Fitting a helical minibinder to a DUF1508 protein

A surface that mixes hydrophobic side chains with charged and polar groups poses a chemical problem: a binder has to cover the former without leaving the latter cut off from water and unpaired. The DUF1508 domain-containing protein from Pseudomonadota presents such a site, spread over strands, loops and a helix. The binder here has 90 residues and meets it with its second and third helices. All structures are computed, and effects on binding are estimated from those models rather than measured.

Target sequence: MINGTAQEFSGLFNLPGEGFVAQLRNSTGTVLYDKQGLQFLILQRKESGLETRAAEEALARINTLSVTLAVQPV

Starting binder sequence: SDPSDAELDAMSIAQLEALLKAKYKKYVASQEKDARFLDRVLPRQVAGATGPDDQKNMKRVTRITVINNKMGKTLLRIADKLMAKKKAAQ

Here is the predicted structure of the unmutated complex.
């Protein structure tokens, strides 16, 4: 568990010019990931036998929000 | 410096693993460097703070995010080359 410290998806931000980024927290602190950063994170955690649920949820939320904002009703 | 695709393609599996390890260490260190600032600023953004200091801090959040995302992009490129090279060696 020390290197497999649980991650928490705790926030989402729309950064001008960069799009959505996800806030993840663990025992080492807070990190902001874009889509590609989450893809790499998921890859590395799977290689280490660690849980990926928070990162996958964050990636799904970014994908959903990107589609929703592209077609936003008034 | 950021390696080219040609440089990565010329590397052995062992070289790619060592490179990925070294760059991942720097990536994590960069994220840890920014963590205290993000812990201070992001709760204010969640609460809806929009003063001049908050706007300045969110520009800084954007800049550090761009820098870290570029590192993440490079890591993904290296990991993809490594996985492809391991598959070809089977």
């Amino acid at each position: 568990m020390i290197n497999g410290t649980a991650q928490e998806f705790s926030g989402l931000f729309n950064l001008p010019g960069e799009g959505f980024v996800a806030q993840l927290r663990n025992s080492t602190g807070t990190v902001l990931y874009d889509k590609q950063g989450l893809q790499f994170l998921i890859l590395q955690r799977k290689e280490s036998g660690l849980e990926t649920r928070a990162a996958e949820e964050a990636l799904a939320r970014i994908n959903t929000l990107s589609v929703t904002l592209a077609v936003q009703p008034v | 410096s950021d390696p080219s695709d040609a440089e990565l393609d010329a590397m052995s599996i062992a070289q790619l693993e060592a490179l990925l390890k070294a760059k991942y260490k720097k990536y994590v260190a960069s994220q840890e460097k920014d963590a205290r600032f993000l812990d201070r600023v992001l709760p204010r953004q969640v609460a809806g703070a929009t003063g001049p200091d908050d706007q300045k801090n969110m520009k800084r959040v954007t800049r550090i995010t761009v820098i870290n995302n570029k590192m993440g992009k490079t890591l993904l490129r290296i990991a993809d080359k490594l996985m492809a090279k391991k598959k070809a060696a089977q």

The starting binder serves as the current lead until a design outranks it. The first mutation is L42->H, in binder helix 2, where leucine rests against target F13, Q23 and L32. The design ranks far worse. It yields no reliable model of the complex, but a polar imidazole is probably a poor replacement for leucine on this largely hydrophobic stretch of strand.

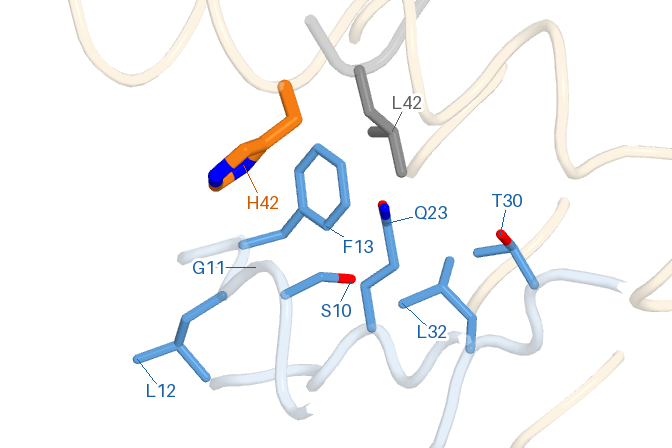
L42->H is shown near target F13, Q23 and L32, with the old side chain gray, the new one orange and target residues blue. The close-ups each come from a single predicted structure, whose polar contacts are dashed; the text goes by what most predictions agree on, which may be fewer bonds.

Q45->N shortens a helix 2 glutamine that lies against target F13. The mutation is predicted to be neutral and is not kept. Asparagine only grazes F13, while binder D39 gains a salt bridge to target R25. Either the glutamine contact matters little or the new pairing offsets it.

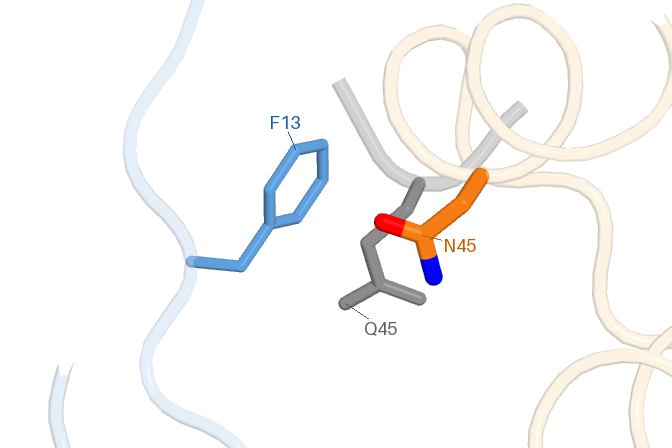
Q45->N is shown beside target F13.

In helix 3, N69->R replaces an asparagine that touches target D34 and hydrogen bonds to it. Computed binding goes down. The binder cannot be placed with confidence, though arginine may simply be too long for this position, however attractive a nearby acid looks.

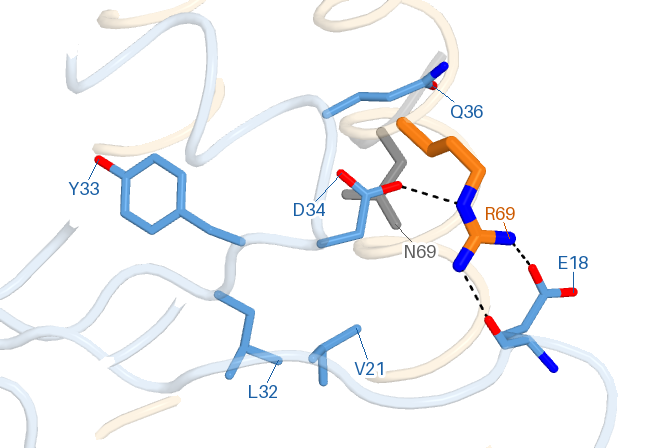
N69->R is shown with target E18, Y33, D34 and Q36.

G72->I adds a branched side chain to helix 3, where glycine makes only marginal contact with target F40. This is predicted to be strongly deleterious. No dependable pose emerges; the likely explanation is that the helix passes too close to the target to admit isoleucine.

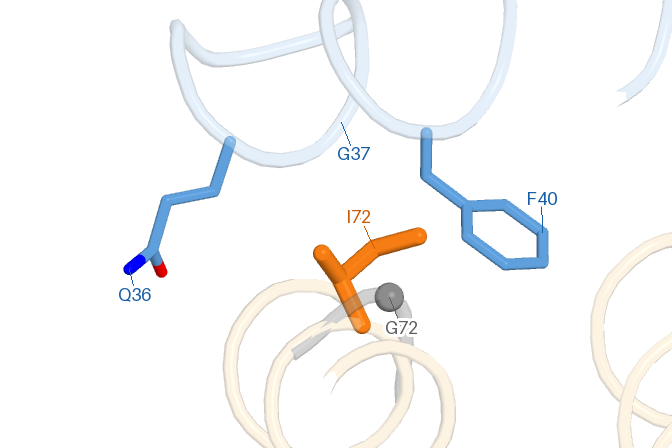
G72->I is shown facing target Q36, G37 and F40.

One turn along, L76->Q alters a leucine nestled among Q36, Q39 and F40 of the target helix. The design ranks much lower. Its contacts are uncertain, but an amide presumably covers the F40 ring less well and costs more to remove from water.

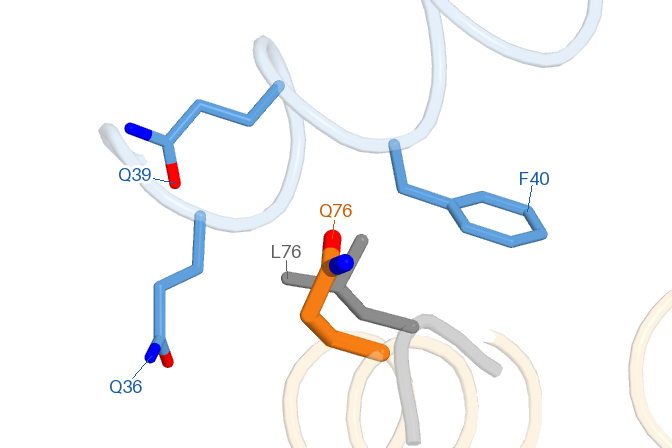
L76->Q is shown among target Q36, Q39 and F40.

L75->F enlarges the neighboring binder leucine, which also leans on target F40. Computed binding falls sharply. The prediction settles on no trustworthy arrangement. Since both side chains are hydrophobic, the trouble probably lies in size or shape.

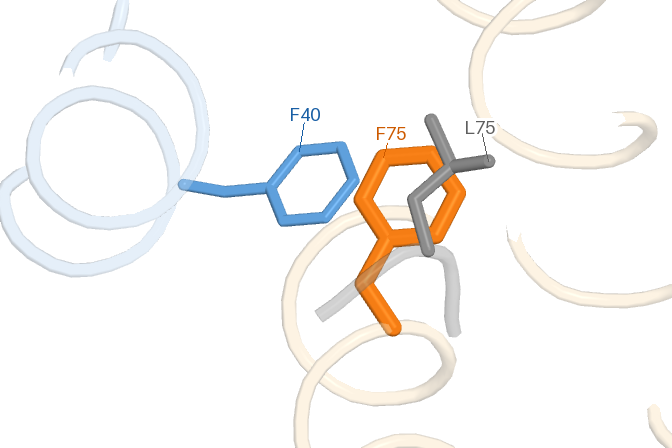
L75->F is shown next to target F40.

Back in helix 2, Q31->L removes the amide from a side chain touching target V31. The design ranks about level with the current lead, which stays. Leucine keeps the V31 contact, binder E32 now meets target I2, and binder K73 pairs with target D34. These added contacts bring no clear predicted benefit.

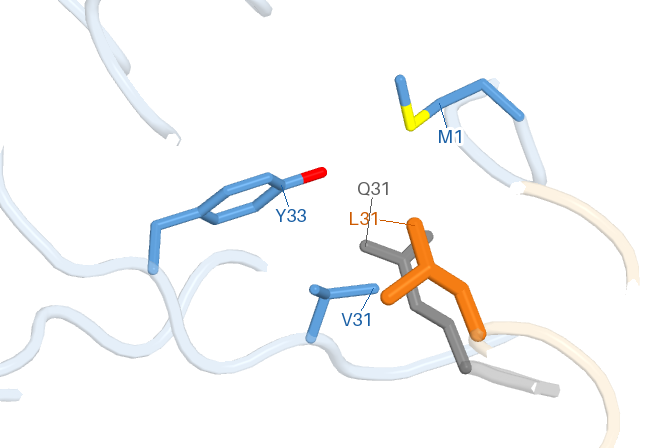
Q31->L is shown with target M1, V31 and Y33.

Y27->F deletes the hydroxyl of a helix 2 tyrosine that lightly brushes target Y33, G37 and F40. The mutation is predicted to weaken binding greatly. There is no reliable pose to inspect, and tyrosine's faint contacts do not explain so large an effect.

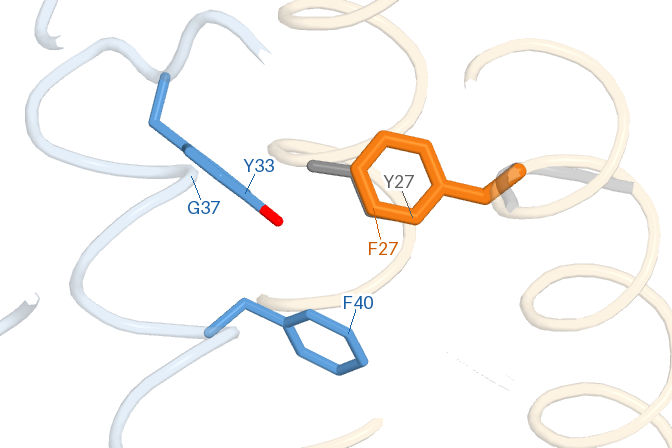
Y27->F is shown near target Y33, G37 and F40.

K73->L takes the charge off a helix 3 position that lies against target Q36. The design ranks worse, and its placement on the target is uncertain. Lysine can reach target D34, as the Q31->L model shows, so leucine may forfeit a useful electrostatic attraction.

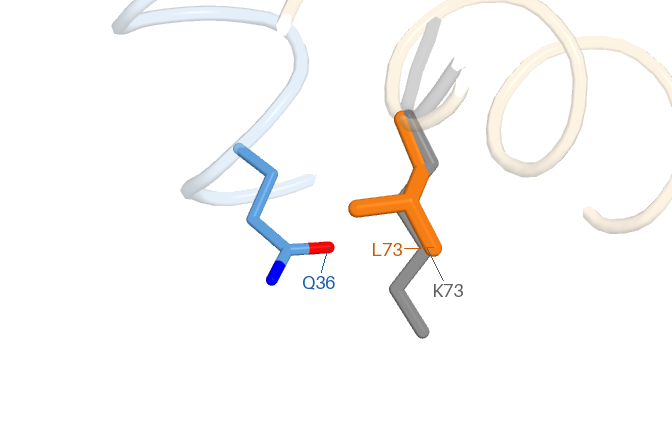
K73->L is shown beside target Q36.

V66->R replaces a helix 3 valine that sits against target E18. Computed binding goes up substantially, and this design becomes the current lead. Arginine retains the E18 contact, and its positive charge probably suits that acid better than valine does. The interface also adjusts elsewhere: binder Y27 settles onto target F40, binder N68 hydrogen bonds to the backbone of target L32, and binder K73 forms a salt bridge with target D34. Meanwhile, binder L38 leaves target L32, and binder N69 loses a hydrogen bond to D34.

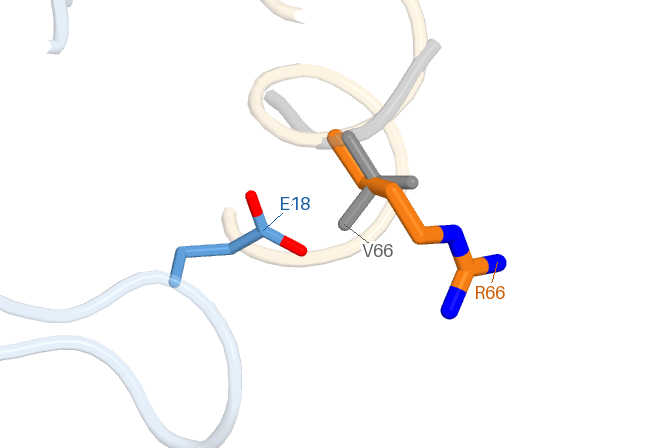
V66->R is shown facing target E18.

With R66 in place, L38->K changes a helix 2 leucine that now contacts only target T30. The mutation is predicted to be beneficial and is carried forward. Lysine runs along target T30, V31 and L32 and hydrogen bonds to the T30 backbone. Its methylenes plausibly stand in for leucine while its amine satisfies an exposed carbonyl. Binder Y24 also gains contact with target Q44, and binder Q31 and D39 form hydrogen bonds to target N3 and the T30 backbone, respectively. Binder N68 and N69 lose their bonds to the target backbone.

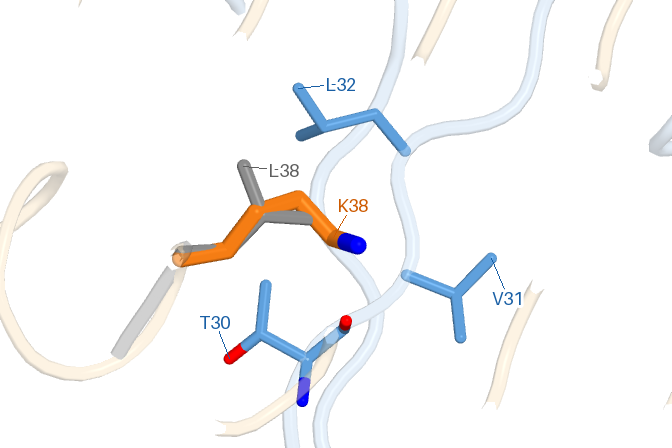
L38->K is shown alongside target T30, V31 and L32.

E32->F swaps out a helix 2 glutamate that, in the current lead, touches target I2 and hydrogen bonds to its backbone. The design ranks far lower. Although the complex cannot be modelled with confidence, phenylalanine's side chain cannot make such a bond, and its ring may crowd the target loop.

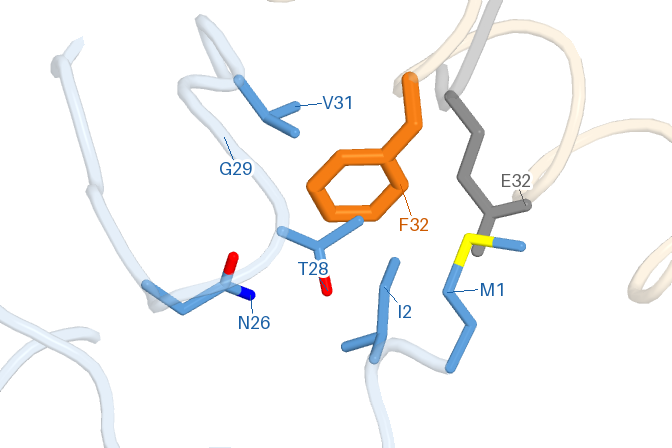
E32->F is shown near target M1, I2, T28 and G29.

T65->V exchanges a hydroxyl for a methyl in helix 3, where threonine meets target L15. This is predicted to weaken binding severely. No convincing pose results, and the L15 contact does not account for the loss. As the two side chains are nearly the same size, the hydroxyl itself may matter.

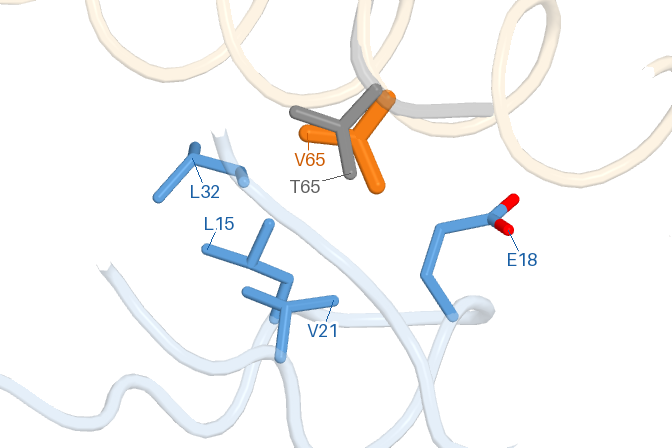
T65->V is shown with target L15, E18, V21 and L32.

D80->L replaces a helix 3 aspartate that has no consistent contact with the target. The design ranks higher, so L80 joins R66 and K38 in the current lead. Leucine just reaches target L43, and binder D39 gains a salt bridge to target R25. So light a touch is an incomplete explanation; leucine's greater preference for helices may contribute.

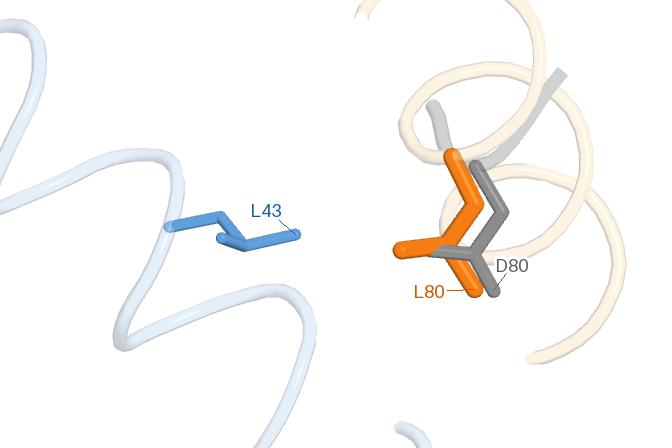
D80->L is shown next to target L43.

N69->R now enters a background in which the asparagine hydrogen bonds to target E18 and touches target D34. Computed binding drops steeply. Arginine keeps the D34 contact and forms a salt bridge with E18, and binder K38 regains a hydrogen bond to the target T30 backbone, but binder K73 loses its salt bridge to D34. A long cation between binder R66 and K73 may disturb their pairings, and a poor fit would agree with the earlier result at this position.

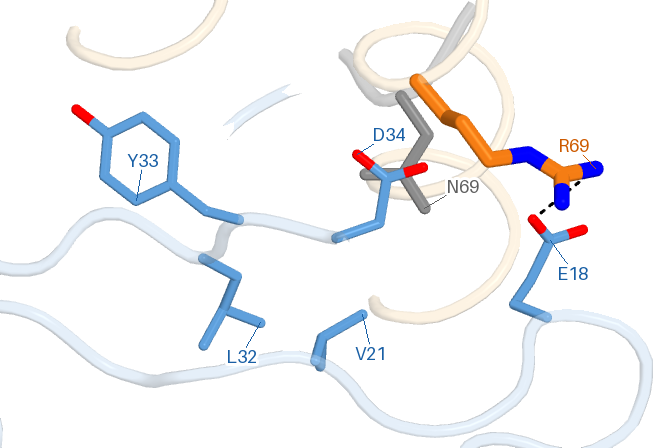
N69->R is shown among target E18, V21, L32 and D34.

L75->W puts an indole where the binder's leucine contacts target F40. The mutation is predicted to be highly deleterious. Tryptophan spreads across target F40, L43 and Q44, yet binder L20 loses contact with F40, binder D39 its salt bridge to target R25, and binder N69 its hydrogen bond to target E18. Together with L75->F, this suggests that an aromatic ring here pushes the rest of the interface out of position.

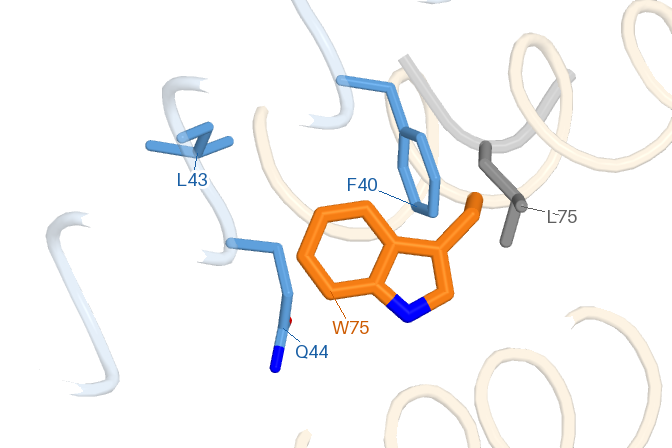
L75->W is shown against target F40, L43 and Q44.

The best design overall is L38->K/V66->R/D80->L, which ranks far better than the start and has a confidently predicted interface.

Its sequence is: SDPSDAELDAMSIAQLEALLKAKYKKYVASQEKDARFKDRVLPRQVAGATGPDDQKNMKRVTRITRINNKMGKTLLRIALKLMAKKKAAQ

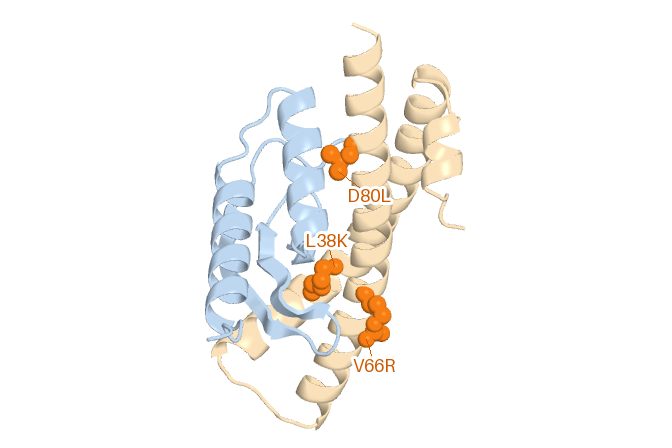
The whole complex is shown with the target pale blue, the binder pale orange and the side chains from L38->K/V66->R/D80->L as orange spheres.

The predictions favor a binder that covers two hydrophobic patches closely. At the target helix, binder L20, Y24, Y27, L75, L76 and A79 surround F40, while M83 and, lightly, L80 reach target L43. Among the residues compared, this region prefers leucine at 75, 76 and 80, tyrosine at 27 and glycine at 72. On the strands, binder L42, Q45 and V46 cover target F13, and binder T65 meets target L15, with leucine favored at 42 and threonine at 65.

Around these patches, the models favor polar side chains matched to specific target partners: arginine at 66 and a compact asparagine at 69 for E18, lysine at 73 for D34, aspartate at 39 for R25 and T30, lysine at 38 along the T30 strand, and glutamate at 32 near I2. Binder positions 31 and 45 each tolerate the one alternative tested. The predictions argue against polar replacements at 42 and 76, extra bulk at 72 and 75, arginine at 69, and removing the polar groups at 27, 32, 65 and 73.